Target, an HU family DNA-binding protein from Ruminococcus: MVKKDIITAVSKRTGFTRENSEAAINAAIAAIVDAIKSNEEVRIMELGKLEPVVRAARNRHNPKTGEKIFAPAYKSYRFKMNSVLKDFVRNN

Starting design, a 63-residue minibinder: PDFSKLSKEELIKVLESSTDEANKAIDKADEEGLPGEERRKIIIKALISAVLIHIAVALVAAS

Co-folded model of the target and the binder:
């Protein structure tokens, strides 16, 4: 539902057809997905960023068996919100 | 949901909750030790969902 709302708004603001607006939005999403798969930082201007992080290696225990497990370091992400968007919402 | 009918306070809560929900989903997937491909799919879904919600709120606020 959210994606459809964005497509509608883009179509209205630009005068593009809904078909062309949808194609553009799908391409933008695919580019973001590709960047995430490549462990790249994605900056979305005033909205925030998708920030790659590394989770440290650690020793763990299986809570059910007590078995000692080595958990190696791995790549993850964080969504970092930019307060600028909150400020814009507050002031408009 | 129709964001255009939400108050400013409600829109700010949407931004904050969508951010928290995405990062919580990522933390849960990381903590559960899911297979790497399954974990990656969850991370991508969480990030894209949050991005789309934030864009939708921005479009409503700018209108």
């Amino acid at each position: 539902m959210v994606k459809k709302d964005i497509i509608t708004a883009v179509s209205k603001r630009t005068g593009f057809t809904r078909e062309n607006s949808e194609a553009a939005i799908n391409a933008a999403i695919a580019a973001i997905v590709d960047a995430i798969k490549s462990n790249e930082e994605v900056r979305i201007m005033e909205l925030g960023k998708l920030e790659p992080v590394v989770r440290a290696a650690r020793n763990r225990h299986n809570p059910k068996t007590g078995e000692k497990i080595f958990a190696p370091a791995y790549k993850s992400y964080r969504f970092k919100m930019n307060s600028v968007l909150k400020d814009f919402v507050r002031n408009n | 949901p129709d964001f255009s009918k939400l108050s400013k306070e409600e829109l700010i809560k949407v931004l904050e909750s969508s951010t928290d929900e995405a990062n919580k989903a990522i933390d849960k997937a990381d903590e559960e030790g899911l297979p790497g491909e399954e974990r990656r799919k969850i991370i991508i879904k969480a990030l894209i969902s949050a991005v789309l919600i934030h864009i939708a709120v921005a479009l409503v606020a700018a209108s």

The binder's helix 2 lies along a hydrophobic surface formed by the target's helices (I6, I29, V33, L85) and strands (L50, Y77, F79). Its helix 1 runs from the target's C-terminal helix to a polar patch around R55, Y74 and R78. Every structure and binding outcome here is computationally predicted rather than measured.

## Trial 1: K13D and A56S

K13D with A56S leaves predicted affinity about the same, so the starting design remains the current lead. Binder position 13 has no steady target contact with either charge. A56 packs against the target's I6, while serine only grazes V2 and I6, apparently at little cost.

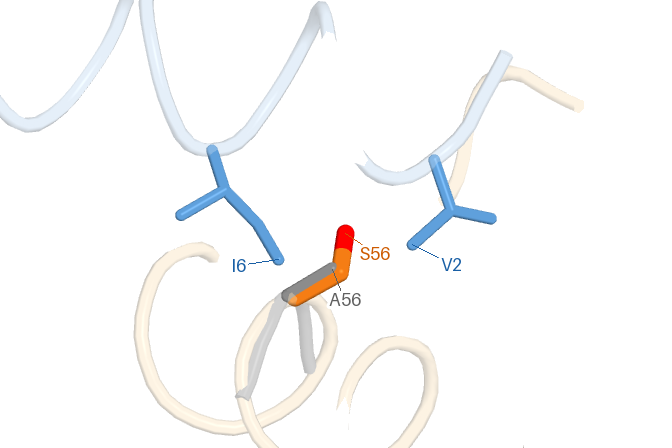
A56S beside target V2 and I6, with the old side chain gray, the new one orange and target residues blue. The close-ups each come from a single predicted structure, whose polar contacts are dashed; some don't hold up in repeat predictions, and the text doesn't count them.

## Trial 2: N23S and I53L

The N23S/I53L variant is predicted to bind much worse and is dropped. N23 lies against the target's R78 and hydrogen-bonds to the F79 backbone, while I53 only brushes target V2. Serine may be too short for that bond, but the variant cannot be placed reliably and neither mutation is isolated.

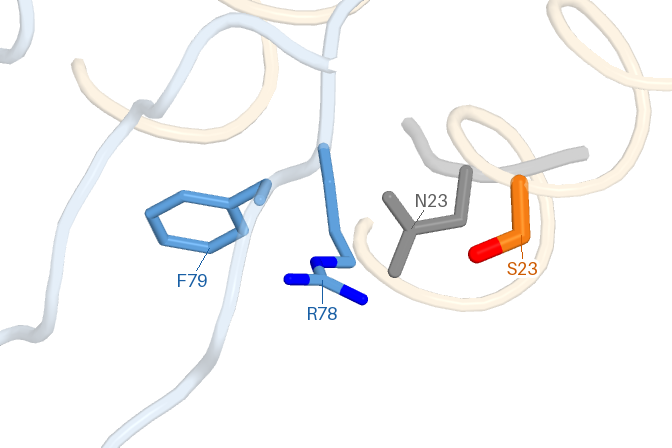
N23S with target R78 and F79.

## Trial 3: R39A

With R39A, predicted affinity is lower, so arginine stays. On helix 2, R39 packs against the target's Y74 and hydrogen-bonds to the K75 backbone. Alanine keeps neither contact, and the binder's D30 trades its hydrogen bond with target S76 for others. Reaching this strand probably takes a larger side chain.

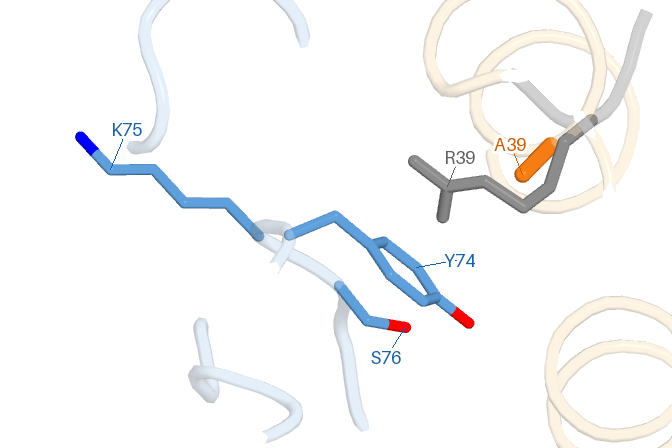
R39A with target Y74, K75 and S76.

## Trial 4: R39H and I55T

R39H plus I55T improves the modelled interface and becomes the current lead. Histidine gives up the bond to the target's K75 but sits against Y74 and S76, a plausible place for a flat ring. The smaller T55 keeps isoleucine's contact with target I6 and loses L47. Either mutation could account for the gain.

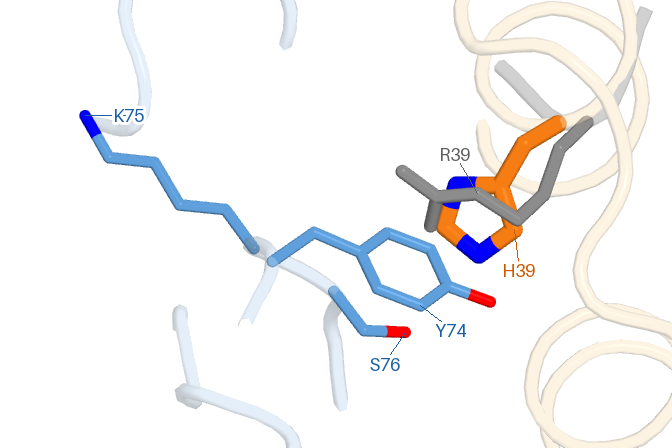
R39H with target Y74, K75 and S76.

## Trial 5: K8W and A56L

K8W and A56L together make no real difference to predicted affinity and are not kept. Tryptophan replaces lysine's hydrogen bond to the target's R90 backbone with packing on V89 and R90. L56 fills out against target V2, D5 and I6, where alanine now scarcely reaches. The added bulk brings no net benefit.

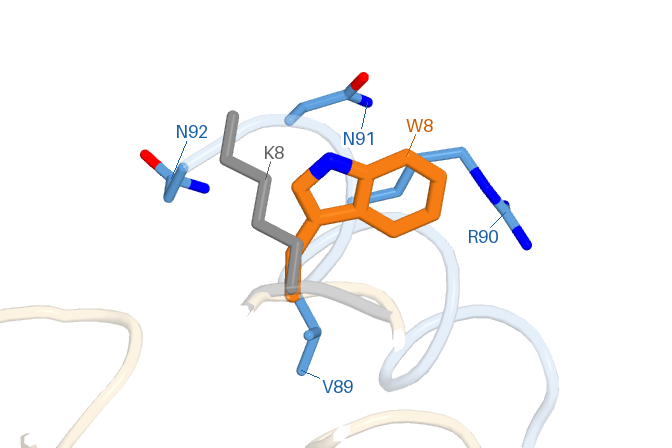
K8W with target V89, R90, N91 and N92.

## Trial 6: V57I

V57I is predicted to bind about as well as the current lead, which stands. Both side chains only skim the target's V89, so the extra carbon seems to have little to do.

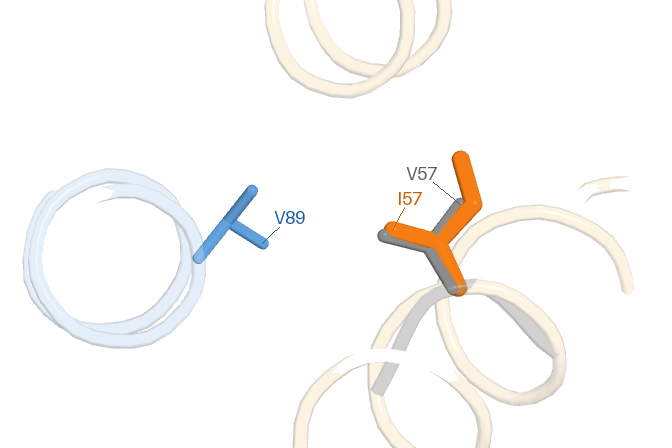
V57I with target V89.

## Trial 7: I53T and H54L

Predicted affinity is higher with I53T and H54L, and both enter the current lead. Position 53 stays marginal, just touching the target's V2. L54 contacts target F79, M81 and L85, as histidine does, and binder L15 now also reaches M81. Leucine plausibly suits this greasy pocket better than a polar ring, although the pairing leaves the credit uncertain.

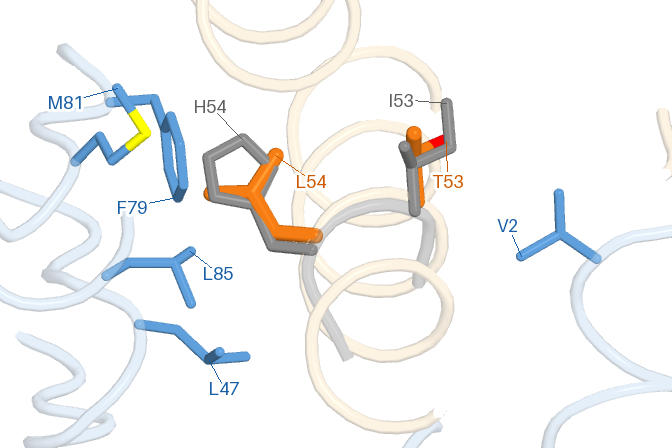
H54L and I53T with target V2, L47, F79, M81 and L85.

## Trial 8: D30P and A50R

The modelled interface deteriorates sharply with D30P and A50R, and the pair is discarded. D30 forms a salt bridge with the target's R55 and hydrogen bonds with Y74 and S76, while A50 sits against F79. Proline could disrupt helix 1 and arginine could crowd a nonpolar spot, but no trustworthy pose emerges to check either idea.

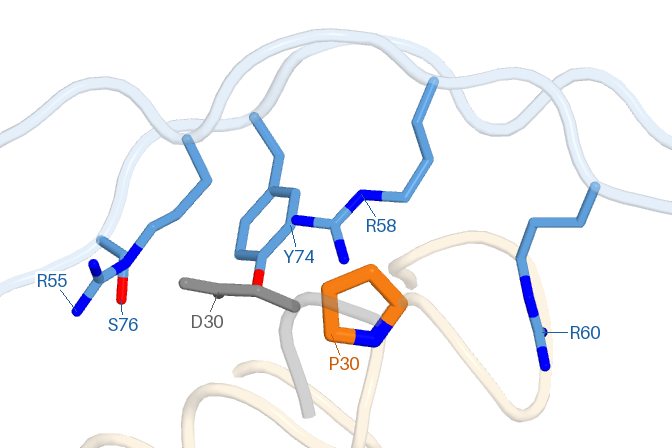
D30P with target R55, R58, R60, Y74 and S76.

## Trial 9: L11R

L11R is predicted to bind better and joins the current lead. Like leucine, arginine packs on the target's V89, presumably through its aliphatic stem. Binder L15 gains contact with V89, and binder K8 shifts from target R90 to N92. These rearrangements do not clearly explain the gain.

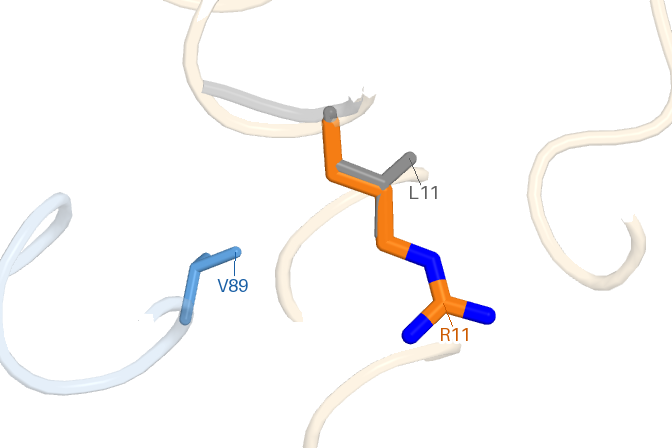
L11R with target V89.

## Trial 10: L54A

L54A lowers predicted affinity, so leucine is retained. In place of leucine's packing on the target's F79, M81 and L85, alanine makes only glancing contact with L47 and L85. The pocket is probably left underfilled.

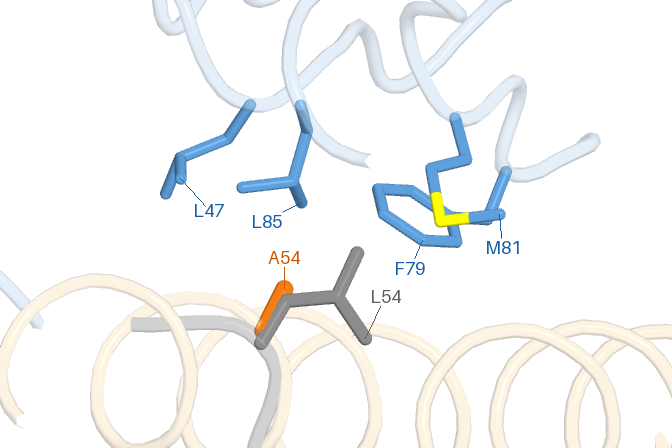
L54A with target L47, F79, M81 and L85.

## Trial 11: L54Q

With L54Q the design is predicted to bind far worse, and leucine stays again. Glutamine still reaches the target's F79, M81 and L85, so the likely cost is burying an amide without hydrogen-bond partners. Together with the alanine result, this suggests the position needs both bulk and nonpolar character.

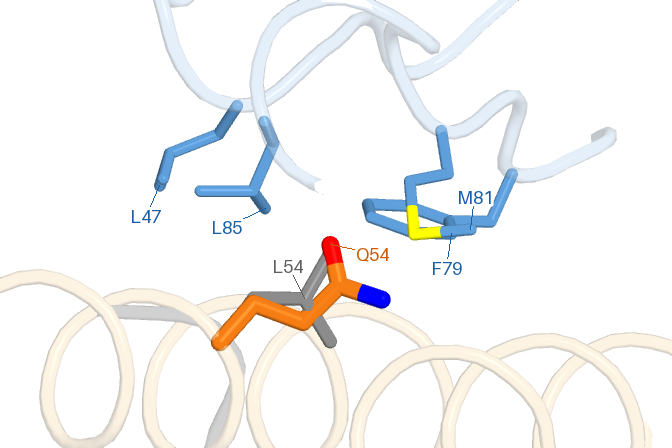
L54Q with target L47, F79, M81 and L85.

## Trial 12: I12Y

Predicted affinity falls steeply with I12Y, which is set aside. I12 nestles against K86, V89 and R90 on the target's C-terminal helix. Tyrosine loses V89, as does binder R11, while binder L15 and E16 stop packing on K86. The large ring may be prying the helices apart.

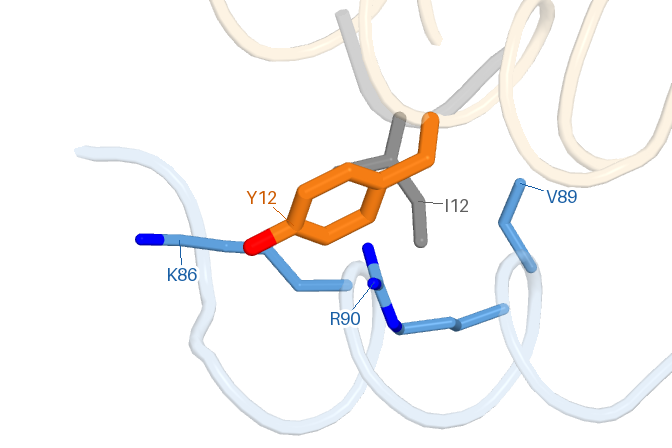
I12Y with target K86, V89 and R90.

## Trial 13: D30M

D30M makes the modelled interface much worse, so aspartate remains. Methionine lies along the target's Y74 through Y77 but forfeits the R55 salt bridge and the hydrogen bonds to Y74 and S76. Binder D27 also loses its bridge to target R78. Nonpolar packing appears to be a poor substitute for this charged network.

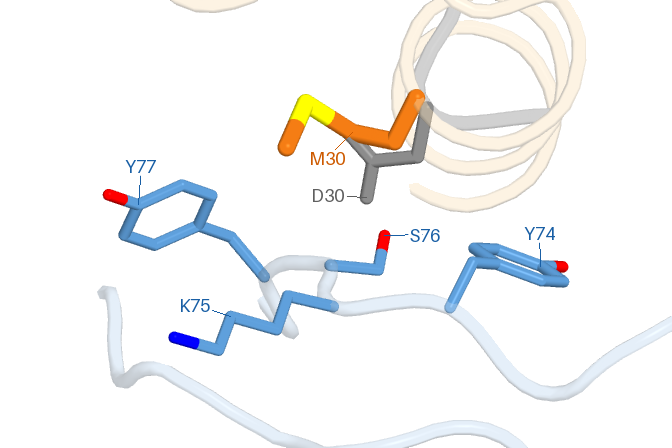
D30M with target Y74, K75, S76 and Y77, the old binder laid onto the new pose.

## Trial 14: I12V and E21Q

Combining I12V with E21Q leaves predicted affinity essentially level, and the current lead is unchanged. Valine preserves isoleucine's contacts with the target's K86, V89 and R90, while position 21 has no steady contact before or after. A compact branched residue seems to fit at 12 where tyrosine does not.

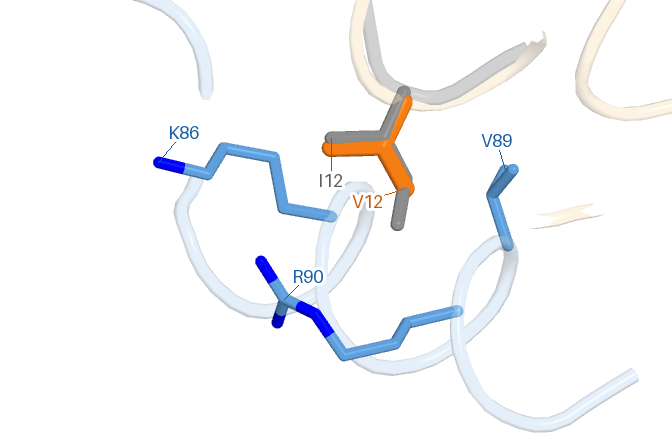
I12V with target K86, V89 and R90.

## Trial 15: H39R and R40E

The modelled interface holds steady under H39R and R40E, and neither is adopted. R39 recovers its hydrogen bond to the target's K75 backbone and keeps Y74, but loses histidine's S76 contact. Position 40 merely grazes target K37 with either charge. Arginine and histidine both look workable at 39, hinting that I55T contributes in trial 4, though R40E clouds the comparison.

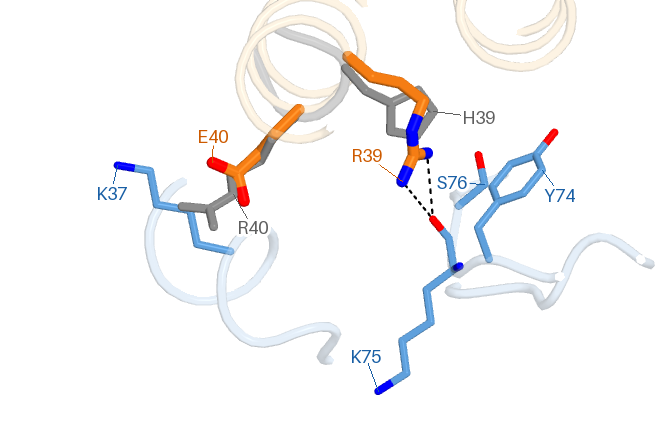
H39R and R40E with target K37, Y74, K75 and S76.

## Trial 16: E21Q

E21Q alone has no appreciable effect on predicted affinity and is not carried forward. Neither residue holds a contact with the target. This also suggests that I12V is neutral in its own right in trial 14.

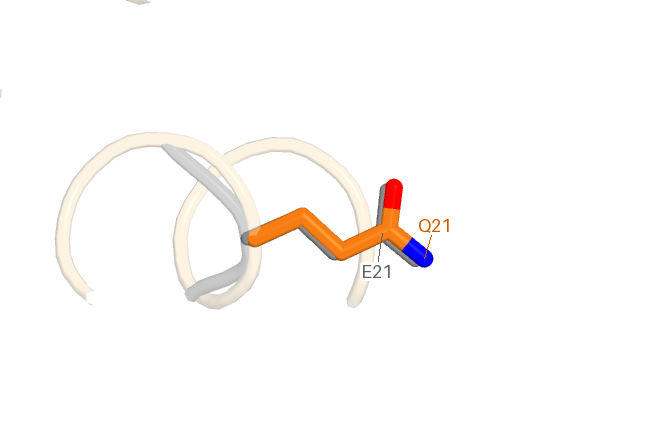
E21Q, with no target residue close enough to draw.

## Trial 17: K13S

With K13S, predicted binding is much as before, so lysine stays. Serine, like lysine and aspartate here, makes no lasting target contact, which probably explains the tolerance.

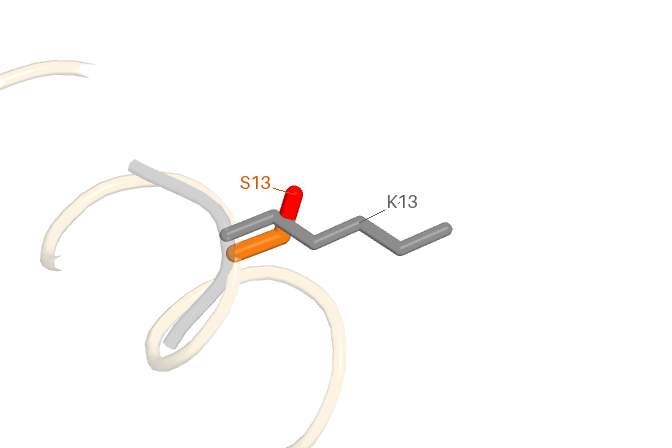
K13S, with no target residue near enough to show.

## Trial 18: E16W and I26W

E16W with I26W is predicted to bind far worse and is not kept. E16 forms a salt bridge with the target's K86, and I26 packs on Y77. Tryptophan removes the charge at 16 and may overfill either site, but the variant's position is too uncertain to assign a cause.

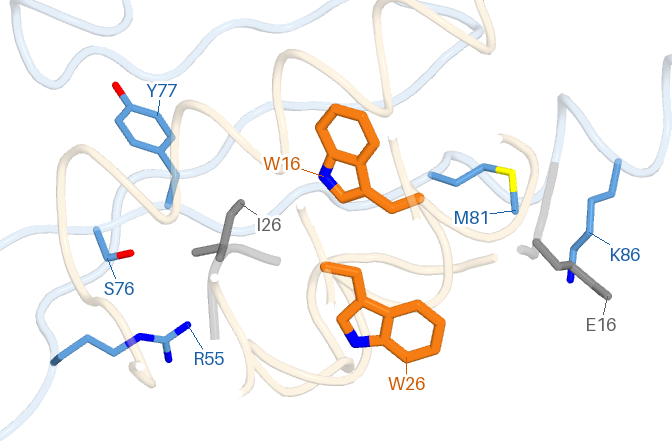
E16W and I26W with target R55, S76, Y77, M81 and K86, the variant laid onto the earlier design's pose.

## What this target wants

The best design overall comes from trial 9 and carries L11R, R39H, I53T, H54L and I55T: PDFSKLSKEERIKVLESSTDEANKAIDKADEEGLPGEEHRKIIIKALISAVLTLTAVALVAAS

It is predicted to bind far better than the start, with a confidently modelled interface.

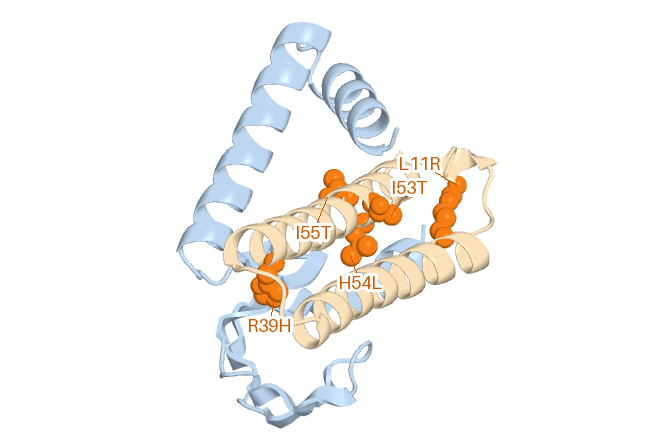
The final complex, with the target pale blue, the binder pale orange and side chains that differ from the start as orange spheres.

The predictions favor a nonpolar core on binder helix 2, with leucine at 54 against the target's F79, M81 and L85. Binder I44, L47, I48, V51 and L52 extend that core, although no trial varies them.

On helix 1, they favor isoleucine or valine at 12, arginine over leucine at 11, and aspartate at 30 facing target R55 and S76. Binder E16 and D27 also form salt bridges and N23 supplies a backbone hydrogen bond, though none is tested alone. Position 39 works with histidine or arginine against target Y74, while 13, 21, 40, 56 and 57 tolerate the substitutions tried.

The models argue against alanine at 39 or 54, glutamine at 54, tyrosine at 12 and methionine at 30. The pairs N23S/I53L, D30P/A50R and E16W/I26W are also best avoided, though the responsible mutation in each is unknown.